Scientist: What is the target?

Colleague: It is UPF0122 protein GX090_05970, from a Bacillota bacterium, possibly just one domain of it. The binder is an antibody Fv. Every structure and binding effect we discuss is computed, not measured.

Scientist: Here is the target sequence: MDNRTRLILLYDFYGPLLTDRQRELFELHHQYDLSLGEIAENFQISRQAVHDLLRRTVSQLHHYEEKLQLMVKHFQRQALLQQLEQALAGGNVDAARALAGQLKNS

And the starting binder, each chain numbered sequentially: VH: QVQLQQPGAELVKPGTSMKLSCKASGYSLSRSPFHWVKQRPGQGLEWIGMILPFAGATKYNENFKSKATLTVDKSSSTAYMQFSSLTSEDSAVYYCVRLPSGKYPGSGGFDYWGQGTTLTVSS VL: DIVLTQSPASLAVSLGQRATISCRASESLSSLGPRSEHWYQQKPGQPPKLLIFRTSNLESGIPVRFSGSGSRTDFTLTINPVEADDVATYYCHQSFRAPYTFGSGTKLEIK

Modelled complex:
Amino acid sequence: MDNRTRLILLYDFYGPLLTDRQRELFELHHQYDLSLGEIAENFQISRQAVHDLLRRTVSQLHHYEEKLQLMVKHFQRQALLQQLEQALAGGNVDAARALAGQLKNS
Amino acid sequence: QVQLQQPGAELVKPGTSMKLSCKASGYSLSRSPFHWVKQRPGQGLEWIGMILPFAGATKYNENFKSKATLTVDKSSSTAYMQFSSLTSEDSAVYYCVRLPSGKYPGSGGFDYWGQGTTLTVSS
Amino acid sequence: DIVLTQSPASLAVSLGQRATISCRASESLSSLGPRSEHWYQQKPGQPPKLLIFRTSNLESGIPVRFSGSGSRTDFTLTINPVEADDVATYYCHQSFRAPYTFGSGTKLEIK
Repeated sequence: MDNRTRLILLYDFYGPLLTDRQRELFELHHQYDLSLGEIAENFQISRQAVHDLLRRTVSQLHHYEEKLQLMVKHFQRQALLQQLEQALAGGNVDAARALAGQLKNS
Repeated sequence: QVQLQQPGAELVKPGTSMKLSCKASGYSLSRSPFHWVKQRPGQGLEWIGMILPFAGATKYNENFKSKATLTVDKSSSTAYMQFSSLTSEDSAVYYCVRLPSGKYPGSGGFDYWGQGTTLTVSS
Repeated sequence: DIVLTQSPASLAVSLGQRATISCRASESLSSLGPRSEHWYQQKPGQPPKLLIFRTSNLESGIPVRFSGSGSRTDFTLTINPVEADDVATYYCHQSFRAPYTFGSGTKLEIK
């Protein structure tokens, strides 16, 4: 999983916990692919200030994931759901029951 | 209420320049880029590009970089798309569109569309 | 550029039956696929209207008979049951990477 994908996924889970400024800067840089200089000009602050705010924002997103693990748990459940769908499509009732049990306890 | 107001139709001759307008109202412009989409008659949709309302930073579809220039007038909340040297291939409906701000800005679809300007380039 | 291939290009469905429209991306949208794919309805003389955002989220005011699914490459719009008001052209859309692209469209008709 590349860094852009990881950061945007963390943002999907934890973005509501960020400040409005943090969300603005994150989106402009990581989603819209604007340079730090372009963002700095738009908000009338220094490029270094943009860099520092983005760095703190990314650090905060990682901190939330360390504590809450919403992203890793989401993908674990998605993997189990995919296996369950395959078992049902193949008529493998025993495999499907085992996977449903794993989802229940996840 | 969010509104994106566009003129309904423009008729122009080949080889001229033209500026299409999109006036925004009913929301804060601080984070909402203006996006532009082209639709030829009976055909699909093409994303042209976007512009940030205050700094004027842009991102273009490469197919439109030599054709269109996006600008914004912050005081009137109006985005503009200027064409260089129009041809009949530029005849289309042009929409300005917005992504939502809020919980997942940038990850949503285009939730507000202007009514579109029908541009006809006729010799 | 990411090409979105819609199928079928047109379809005719009886009232009350299910319509299924597919959208396939030319590149994997990775784990960002679910957040990056959207559906629009367009009737003649109108701008497109957002139906489904982020693969499976129903836009406010859209009937629950519209639904969406998909993951990385393959996405589906389902209309069940089809009603007369659903006669329109449907487009899928990706916001994963610029240039943001749309599918070529699927025209739905009642037979």

Where is the site?

Colleague: On a mostly helical surface, where the target's acidic Asp12, Glu24 and Glu27 lie among nonpolar and aromatic residues such as Ile8, Leu9, Leu28 and Tyr32. The starting design is our first running best.

Scientist: After heavy-chain S107R and light-chain Y100T, is the binder predicted to bind more or less avidly?

Colleague: Apparently neither. Ser107 in CDR-H3 only grazes the target's Gln31, as Tyr100 in CDR-L3 does Gln31 and Tyr32. The binder shifts, and neither replacement holds a contact. There seems to be little to lose here, and the start stays the running best.

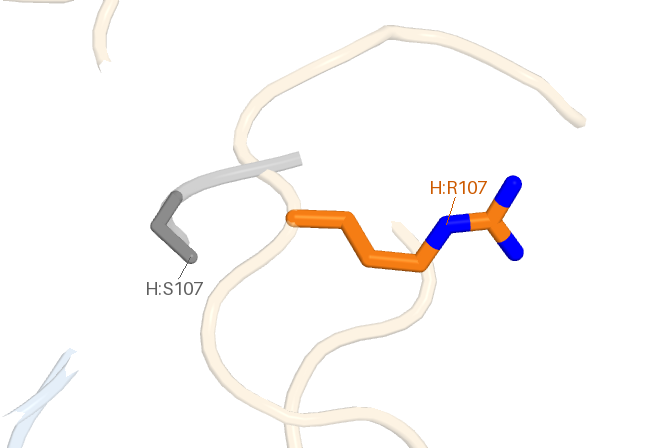
Heavy-chain S107R, with the old side chain gray and the new one orange; target residues, blue in these close-ups, are too distant to appear. These views use one predicted model apiece and draw its polar contacts as dashes; the text goes by what most predictions agree on, which may be fewer bonds.

Scientist: Good or bad for binding: heavy-chain L52P with L99Y?

Colleague: Neither, by prediction. In CDR-H2, Leu52 rests against the target's Leu28 and Leu34, while proline keeps only Leu28. Nearby, heavy-chain Phe54 picks up the target's Glu24 and Leu28, perhaps compensating. Position 99 in CDR-H3 skims the target's Tyr32 with either side chain. Both edits are dropped.

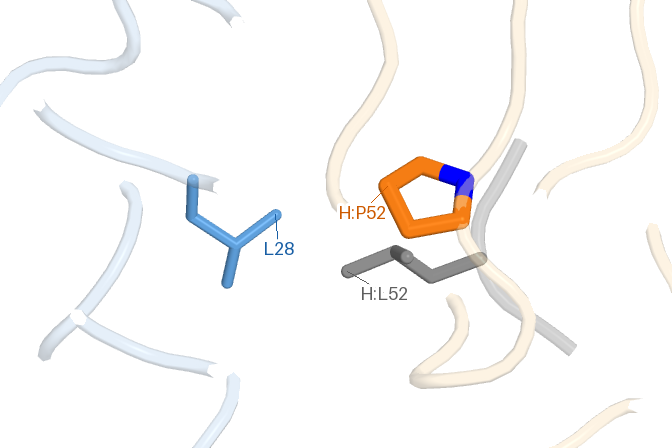
Heavy-chain L52P beside the target's Leu28.

Scientist: Explain briefly how heavy-chain R31Q and F54Y change binding.

Colleague: They leave predicted binding as is. Arg31 in CDR-H1 forms salt bridges with the target's Glu24 and Glu27, but sits near its positive Arg23. Glutamine still touches Glu24 while shedding both attraction and repulsion, which may cancel. Phe54 only brushes the target's Asn42, and tyrosine finds no partner. We keep the start.

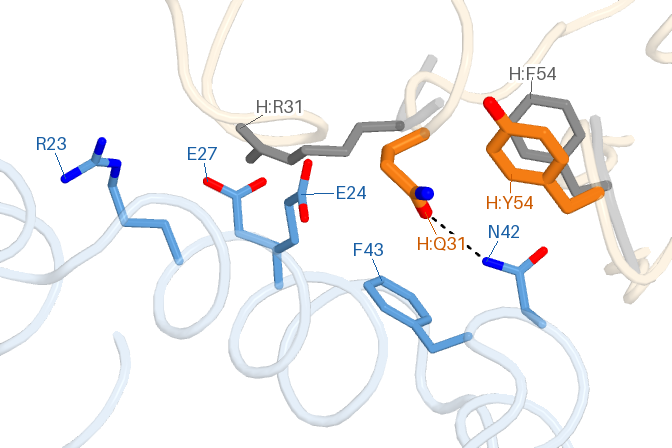
Heavy-chain R31Q and F54Y with the target's Arg23, Glu24, Glu27, Asn42 and Phe43.

Scientist: With heavy-chain S30R and light-chain Y100P, is binding tighter or looser?

Colleague: It looks unchanged in the model. Ser30 in CDR-H1 hardly reaches the target's Glu24; arginine hydrogen-bonds to its Asn42 and leans on Phe43. The light-chain proline makes no lasting contact. As the binder resettles, heavy-chain Pro33 and Pro105 lose the target's Tyr32 and Glu27 respectively, so this looks like a trade. Neither edit stays.

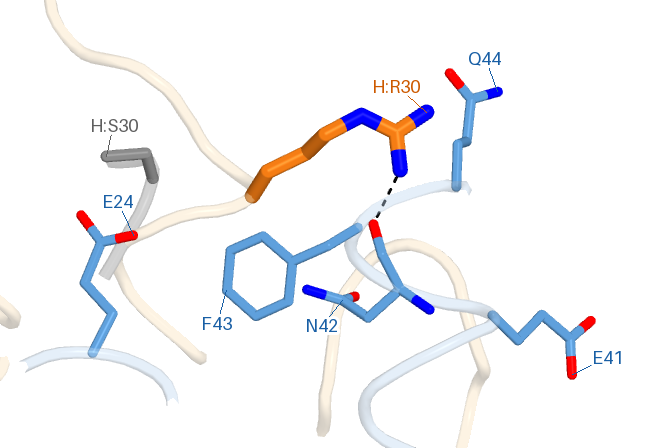
Heavy-chain S30R with the target's Glu24, Asn42 and Phe43.

Scientist: Are heavy-chain F54L and G106L good or bad?

Colleague: Neither, the predictions say. Leu54 now lies against the target's Asn42, with a backbone hydrogen bond. In CDR-H3, Gly106 scarcely meets the target, whereas leucine contacts Glu27, Leu28 and Tyr32 and adds backbone hydrogen bonds. But the binder moves, and heavy-chain Pro33 and Tyr104 give up the target's Tyr32 and Asp12. New contacts need not mean a net gain, and the start stands.

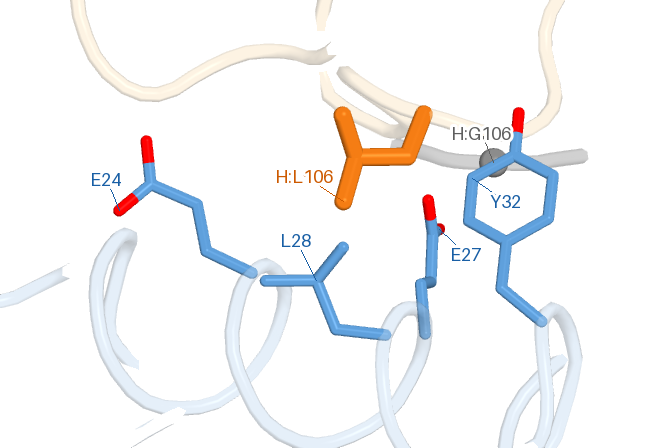
Heavy-chain G106L among the target's Glu24, Glu27, Leu28 and Tyr32.

Scientist: What do heavy-chain P105I and light-chain R35N do to binding?

Colleague: They erode predicted binding. Pro105 in CDR-H3 sat against the target's Glu27, and Arg35 in CDR-L1 touched Ile8 and formed a salt bridge with Asp12. The variant cannot be placed reliably, so its contacts are unknown. Losing proline's rigidity or arginine's charge could be responsible. Both edits are discarded.

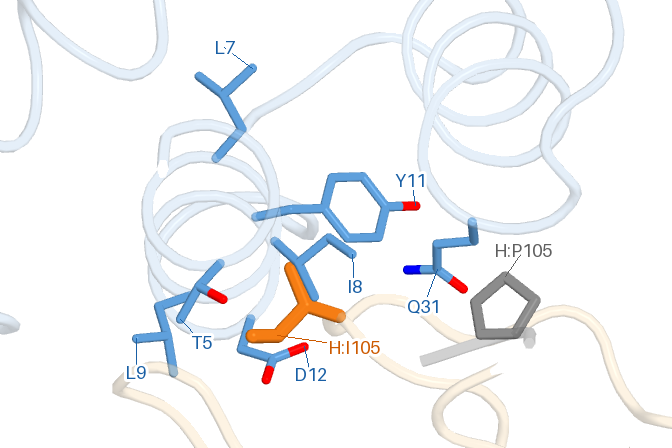
Heavy-chain P105I laid onto the earlier design's pose, near the target's Ile8, Tyr11, Asp12 and Gln31.

Scientist: After heavy-chain P33E and S101R, does it bind more or less avidly?

Colleague: Far more avidly, the model suggests. Pro33 in CDR-H1 merely touched the target's Tyr32; glutamate keeps that contact and adds a hydrogen bond. Ser101 in CDR-H3 had no partner, but arginine reaches the target's Glu27 for a salt bridge. Heavy-chain Pro105 also settles against the target's Gln31 and Tyr32. Both new side chains plausibly complement their partners, though the credit cannot be divided. This becomes the running best.

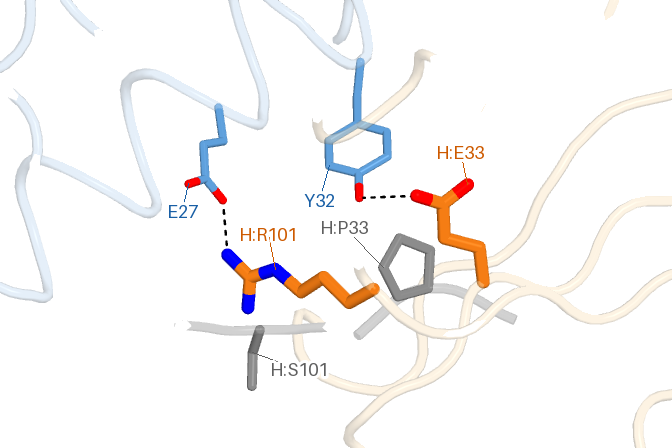
Heavy-chain P33E and S101R with the target's Glu27 and Tyr32.

Scientist: Good or bad: heavy-chain L52F with S107G?

Colleague: Very bad for predicted binding. In the running best, Leu52 lies against the target's Tyr32. Phenylalanine meets Glu24 and Leu28 instead, the binder shifts, and heavy-chain Lys59 loses its hold on the target's Asp33. Position 107 is out of contact either way. The ring may be too bulky, or glycine may loosen CDR-H3. Neither is kept.

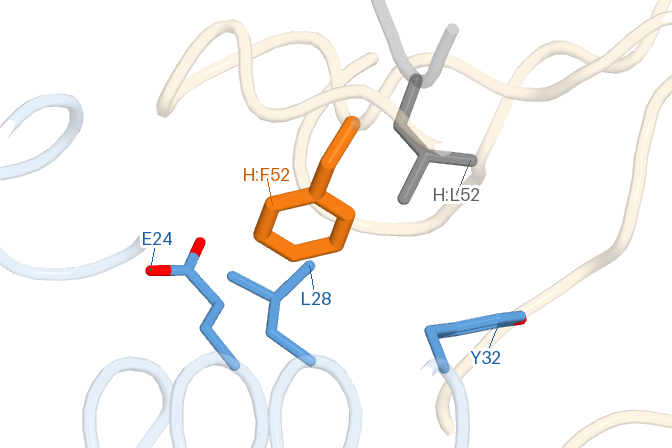
Heavy-chain L52F with the target's Glu24, Leu28 and Tyr32.

Scientist: And how does heavy-chain L52F affect binding when paired with P105G?

Colleague: The pair sharply erodes predicted binding. Phe52 keeps the target's Tyr32 and adds Leu28, but heavy-chain Ala55 loses Leu28, as it did last round. Glycine gives up Pro105's contacts with the target's Glu27, Gln31 and Tyr32. Phenylalanine is common to both setbacks, which suggests crowding without proving it. The running best is unchanged.

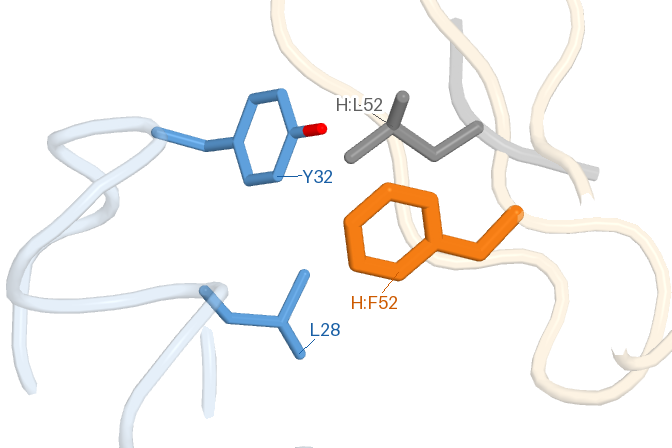
Heavy-chain L52F beside the target's Leu28 and Tyr32.

Scientist: Do heavy-chain K103G and light-chain S95T make it bind more or less avidly?

Colleague: Less avidly, by prediction. Lys103 in CDR-H3 has no stable partner in the running best, and glycine only skims the target's Glu27, Gln31 and Tyr32. Position 95 in CDR-L3 stays out of contact. Heavy-chain Pro105 loses the target's Glu27, hinting at an altered loop, but the contacts explain little. Both edits go.

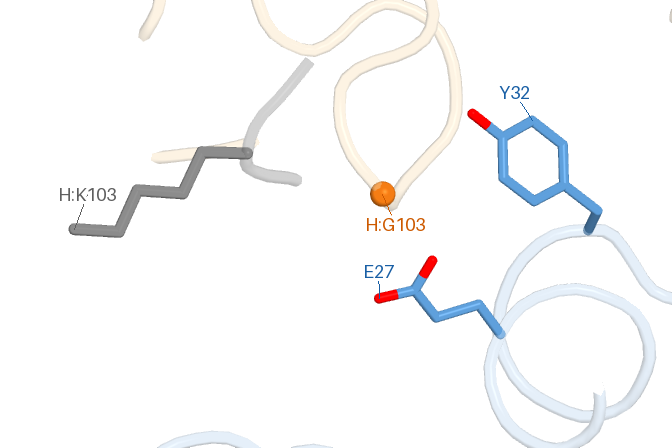
Heavy-chain K103G near the target's Glu27 and Tyr32.

Scientist: Heavy-chain F54S and G109V: good or bad for binding?

Colleague: Good, in the model. Phe54 was against the target's Tyr32; the small, polar serine hydrogen-bonds to Glu24 instead. Position 109 in CDR-H3 touches the target neither before nor after, so any effect of valine is probably indirect. The binder repositions, and heavy-chain Arg31 gains a salt bridge with the target's Asp20. The pair wins even though Arg31 nears the target's Arg23 and heavy-chain Glu33 nears its Glu27, both like charges. This is the new running best.

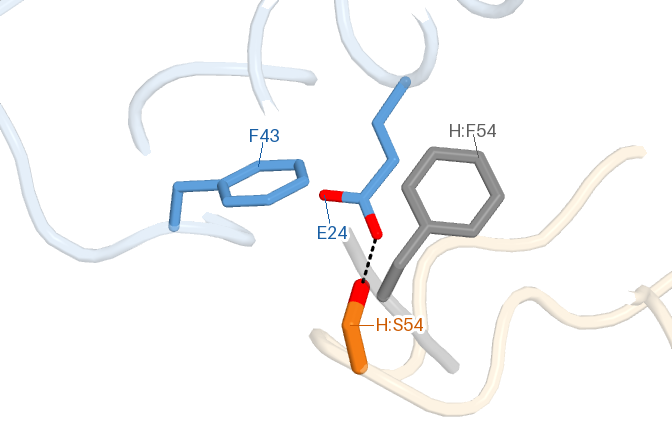
Heavy-chain F54S with the target's Glu24 and Phe43.

Scientist: How do heavy-chain R31Y and R101Y change binding?

Colleague: They weaken predicted binding. Arg31 paired with the target's Asp20, and Arg101 by now bridges both Glu24 and Glu27. Tyr31 just rests on the target's Arg23, and Tyr101 on Glu27. Neutral rings cannot form those salt bridges, a likely cost on this acidic helix. We keep the arginines.

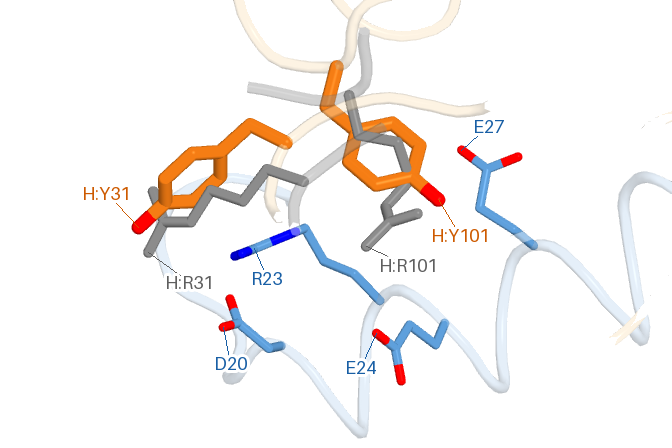
Heavy-chain R31Y and R101Y with the target's Asp20, Arg23, Glu24 and Glu27.

Scientist: After heavy-chain M50L and light-chain R54H, is binding stronger or weaker?

Colleague: Much weaker, the model indicates. Leu50 in CDR-H2 touches the target's Tyr32 as methionine did, but heavy-chain His35 loses its hydrogen bond to that tyrosine. In CDR-L2, Arg54 had a salt bridge with the target's Asp12, and the shorter, mostly neutral histidine makes no contact. Either loss could matter, and neither edit is adopted.

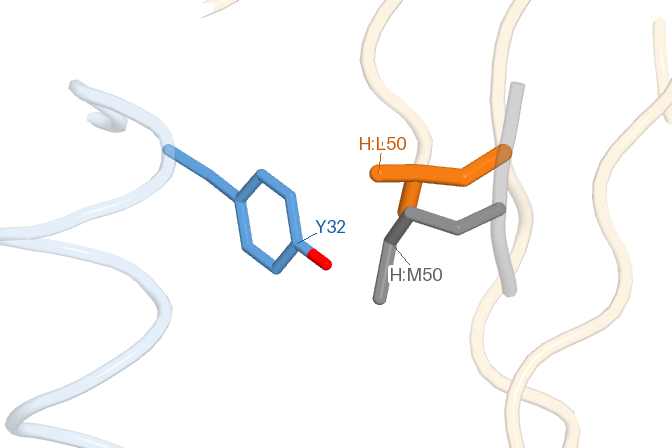
Heavy-chain M50L beside the target's Tyr32.

Scientist: Good or bad: heavy-chain R101K with light-chain R35A?

Colleague: Very bad, as predicted binding goes. Lysine keeps the salt bridge to the target's Glu27 but misses Glu24, which arginine's broader charged tip also reached. Alanine abandons Arg35's salt bridge with the target's Asp12, and the binder shifts. Both acidic patches lose a partner, which probably explains the fall. The running best holds.

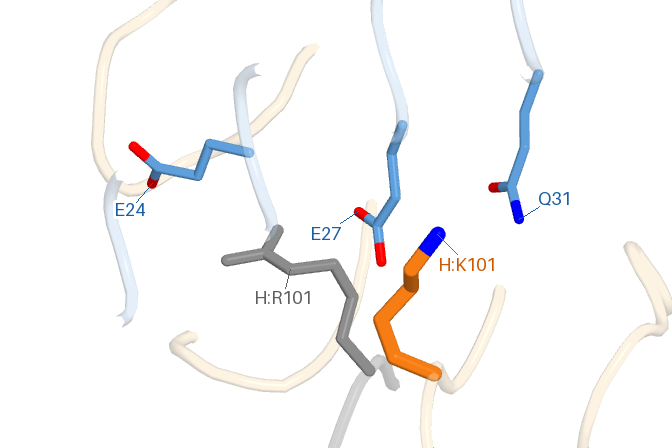
Heavy-chain R101K with the target's Glu24, Glu27 and Gln31.

Scientist: How do heavy-chain R31S and A55S change binding?

Colleague: They leave it about level in the predictions. Ser31 loses both the salt bridge to the target's Asp20 and the repulsion from Arg23. In CDR-H2, Ala55 touched the target's Asn42 and Phe43, and serine keeps Phe43. Arg31 again looks dispensable, which points toward position 101 in the double-tyrosine setback. These edits are not carried forward.

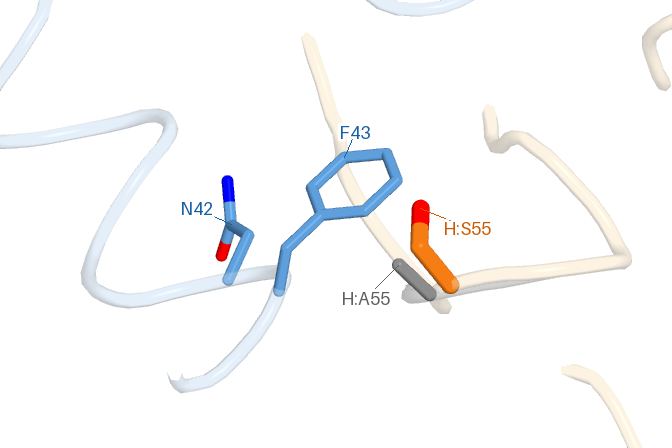
Heavy-chain A55S with the target's Asn42 and Phe43.

Scientist: With heavy-chain L99H and light-chain L32Y, does it bind more or less avidly?

Colleague: Far less avidly, by prediction. Leu99 only grazed the target's Tyr32, and histidine loses even that. Leu32 in CDR-L1 nestled against the target's Thr5, Ile8 and Leu9. Tyrosine keeps Thr5 and Leu9 and reaches Met1 and Phe75, but leaves Ile8, and light-chain Ser30 loses its hydrogen bond to Thr5. The larger ring may fit poorly, though histidine could share the blame. Both are dropped.

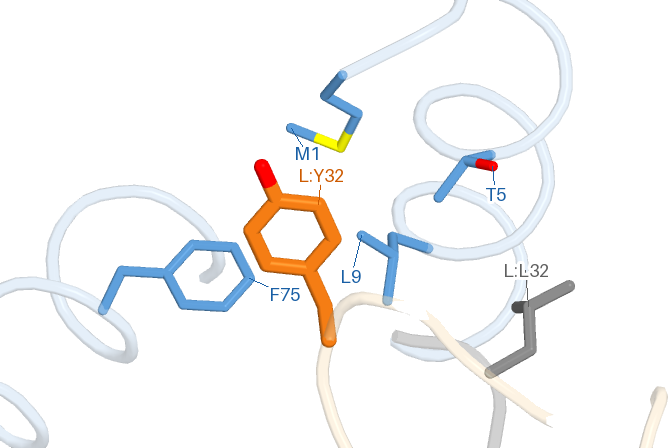
Light-chain L32Y with the target's Met1, Thr5, Leu9 and Phe75.

Scientist: Which design is best overall?

Colleague: The one with heavy-chain P33E, F54S, S101R and G109V. It is predicted to bind far better than the start, with a confidently modelled interface. Its sequence is: VH: QVQLQQPGAELVKPGTSMKLSCKASGYSLSRSEFHWVKQRPGQGLEWIGMILPSAGATKYNENFKSKATLTVDKSSSTAYMQFSSLTSEDSAVYYCVRLPRGKYPGSGVFDYWGQGTTLTVSS VL: DIVLTQSPASLAVSLGQRATISCRASESLSSLGPRSEHWYQQKPGQPPKLLIFRTSNLESGIPVRFSGSGSRTDFTLTINPVEADDVATYYCHQSFRAPYTFGSGTKLEIK

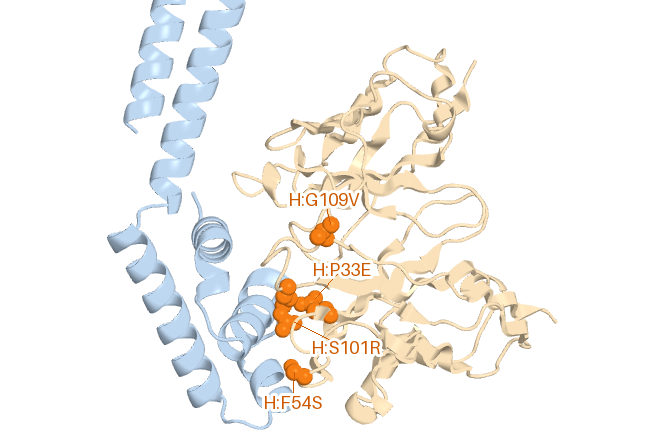
The final complex, with the target pale blue, the binder pale orange and the side chains changed from the start as orange spheres.

Scientist: So what does this target want from a binder?

Colleague: The predictions favor long, positive side chains at its acidic patches: heavy-chain Arg101 for the target's Glu24 and Glu27, and light-chain Arg35 and Arg54 for its Asp12. They favor surrounding the target's Tyr32 with heavy-chain Met50 and hydrogen-bonding partners such as heavy-chain Glu33 and His35. A small polar residue at heavy-chain 54 appears to suit the target's Glu24, while leucines at heavy-chain 52 and light-chain 32 cover its Leu28 and its Ile8 and Leu9, respectively. Heavy-chain 31 is more forgiving.

Because edits came in pairs, individual effects remain inferences. Still, the predictions argue against replacing those arginines at heavy-chain 101 and light-chain 35 and 54, swapping either leucine for an aromatic ring, or removing heavy-chain Pro105.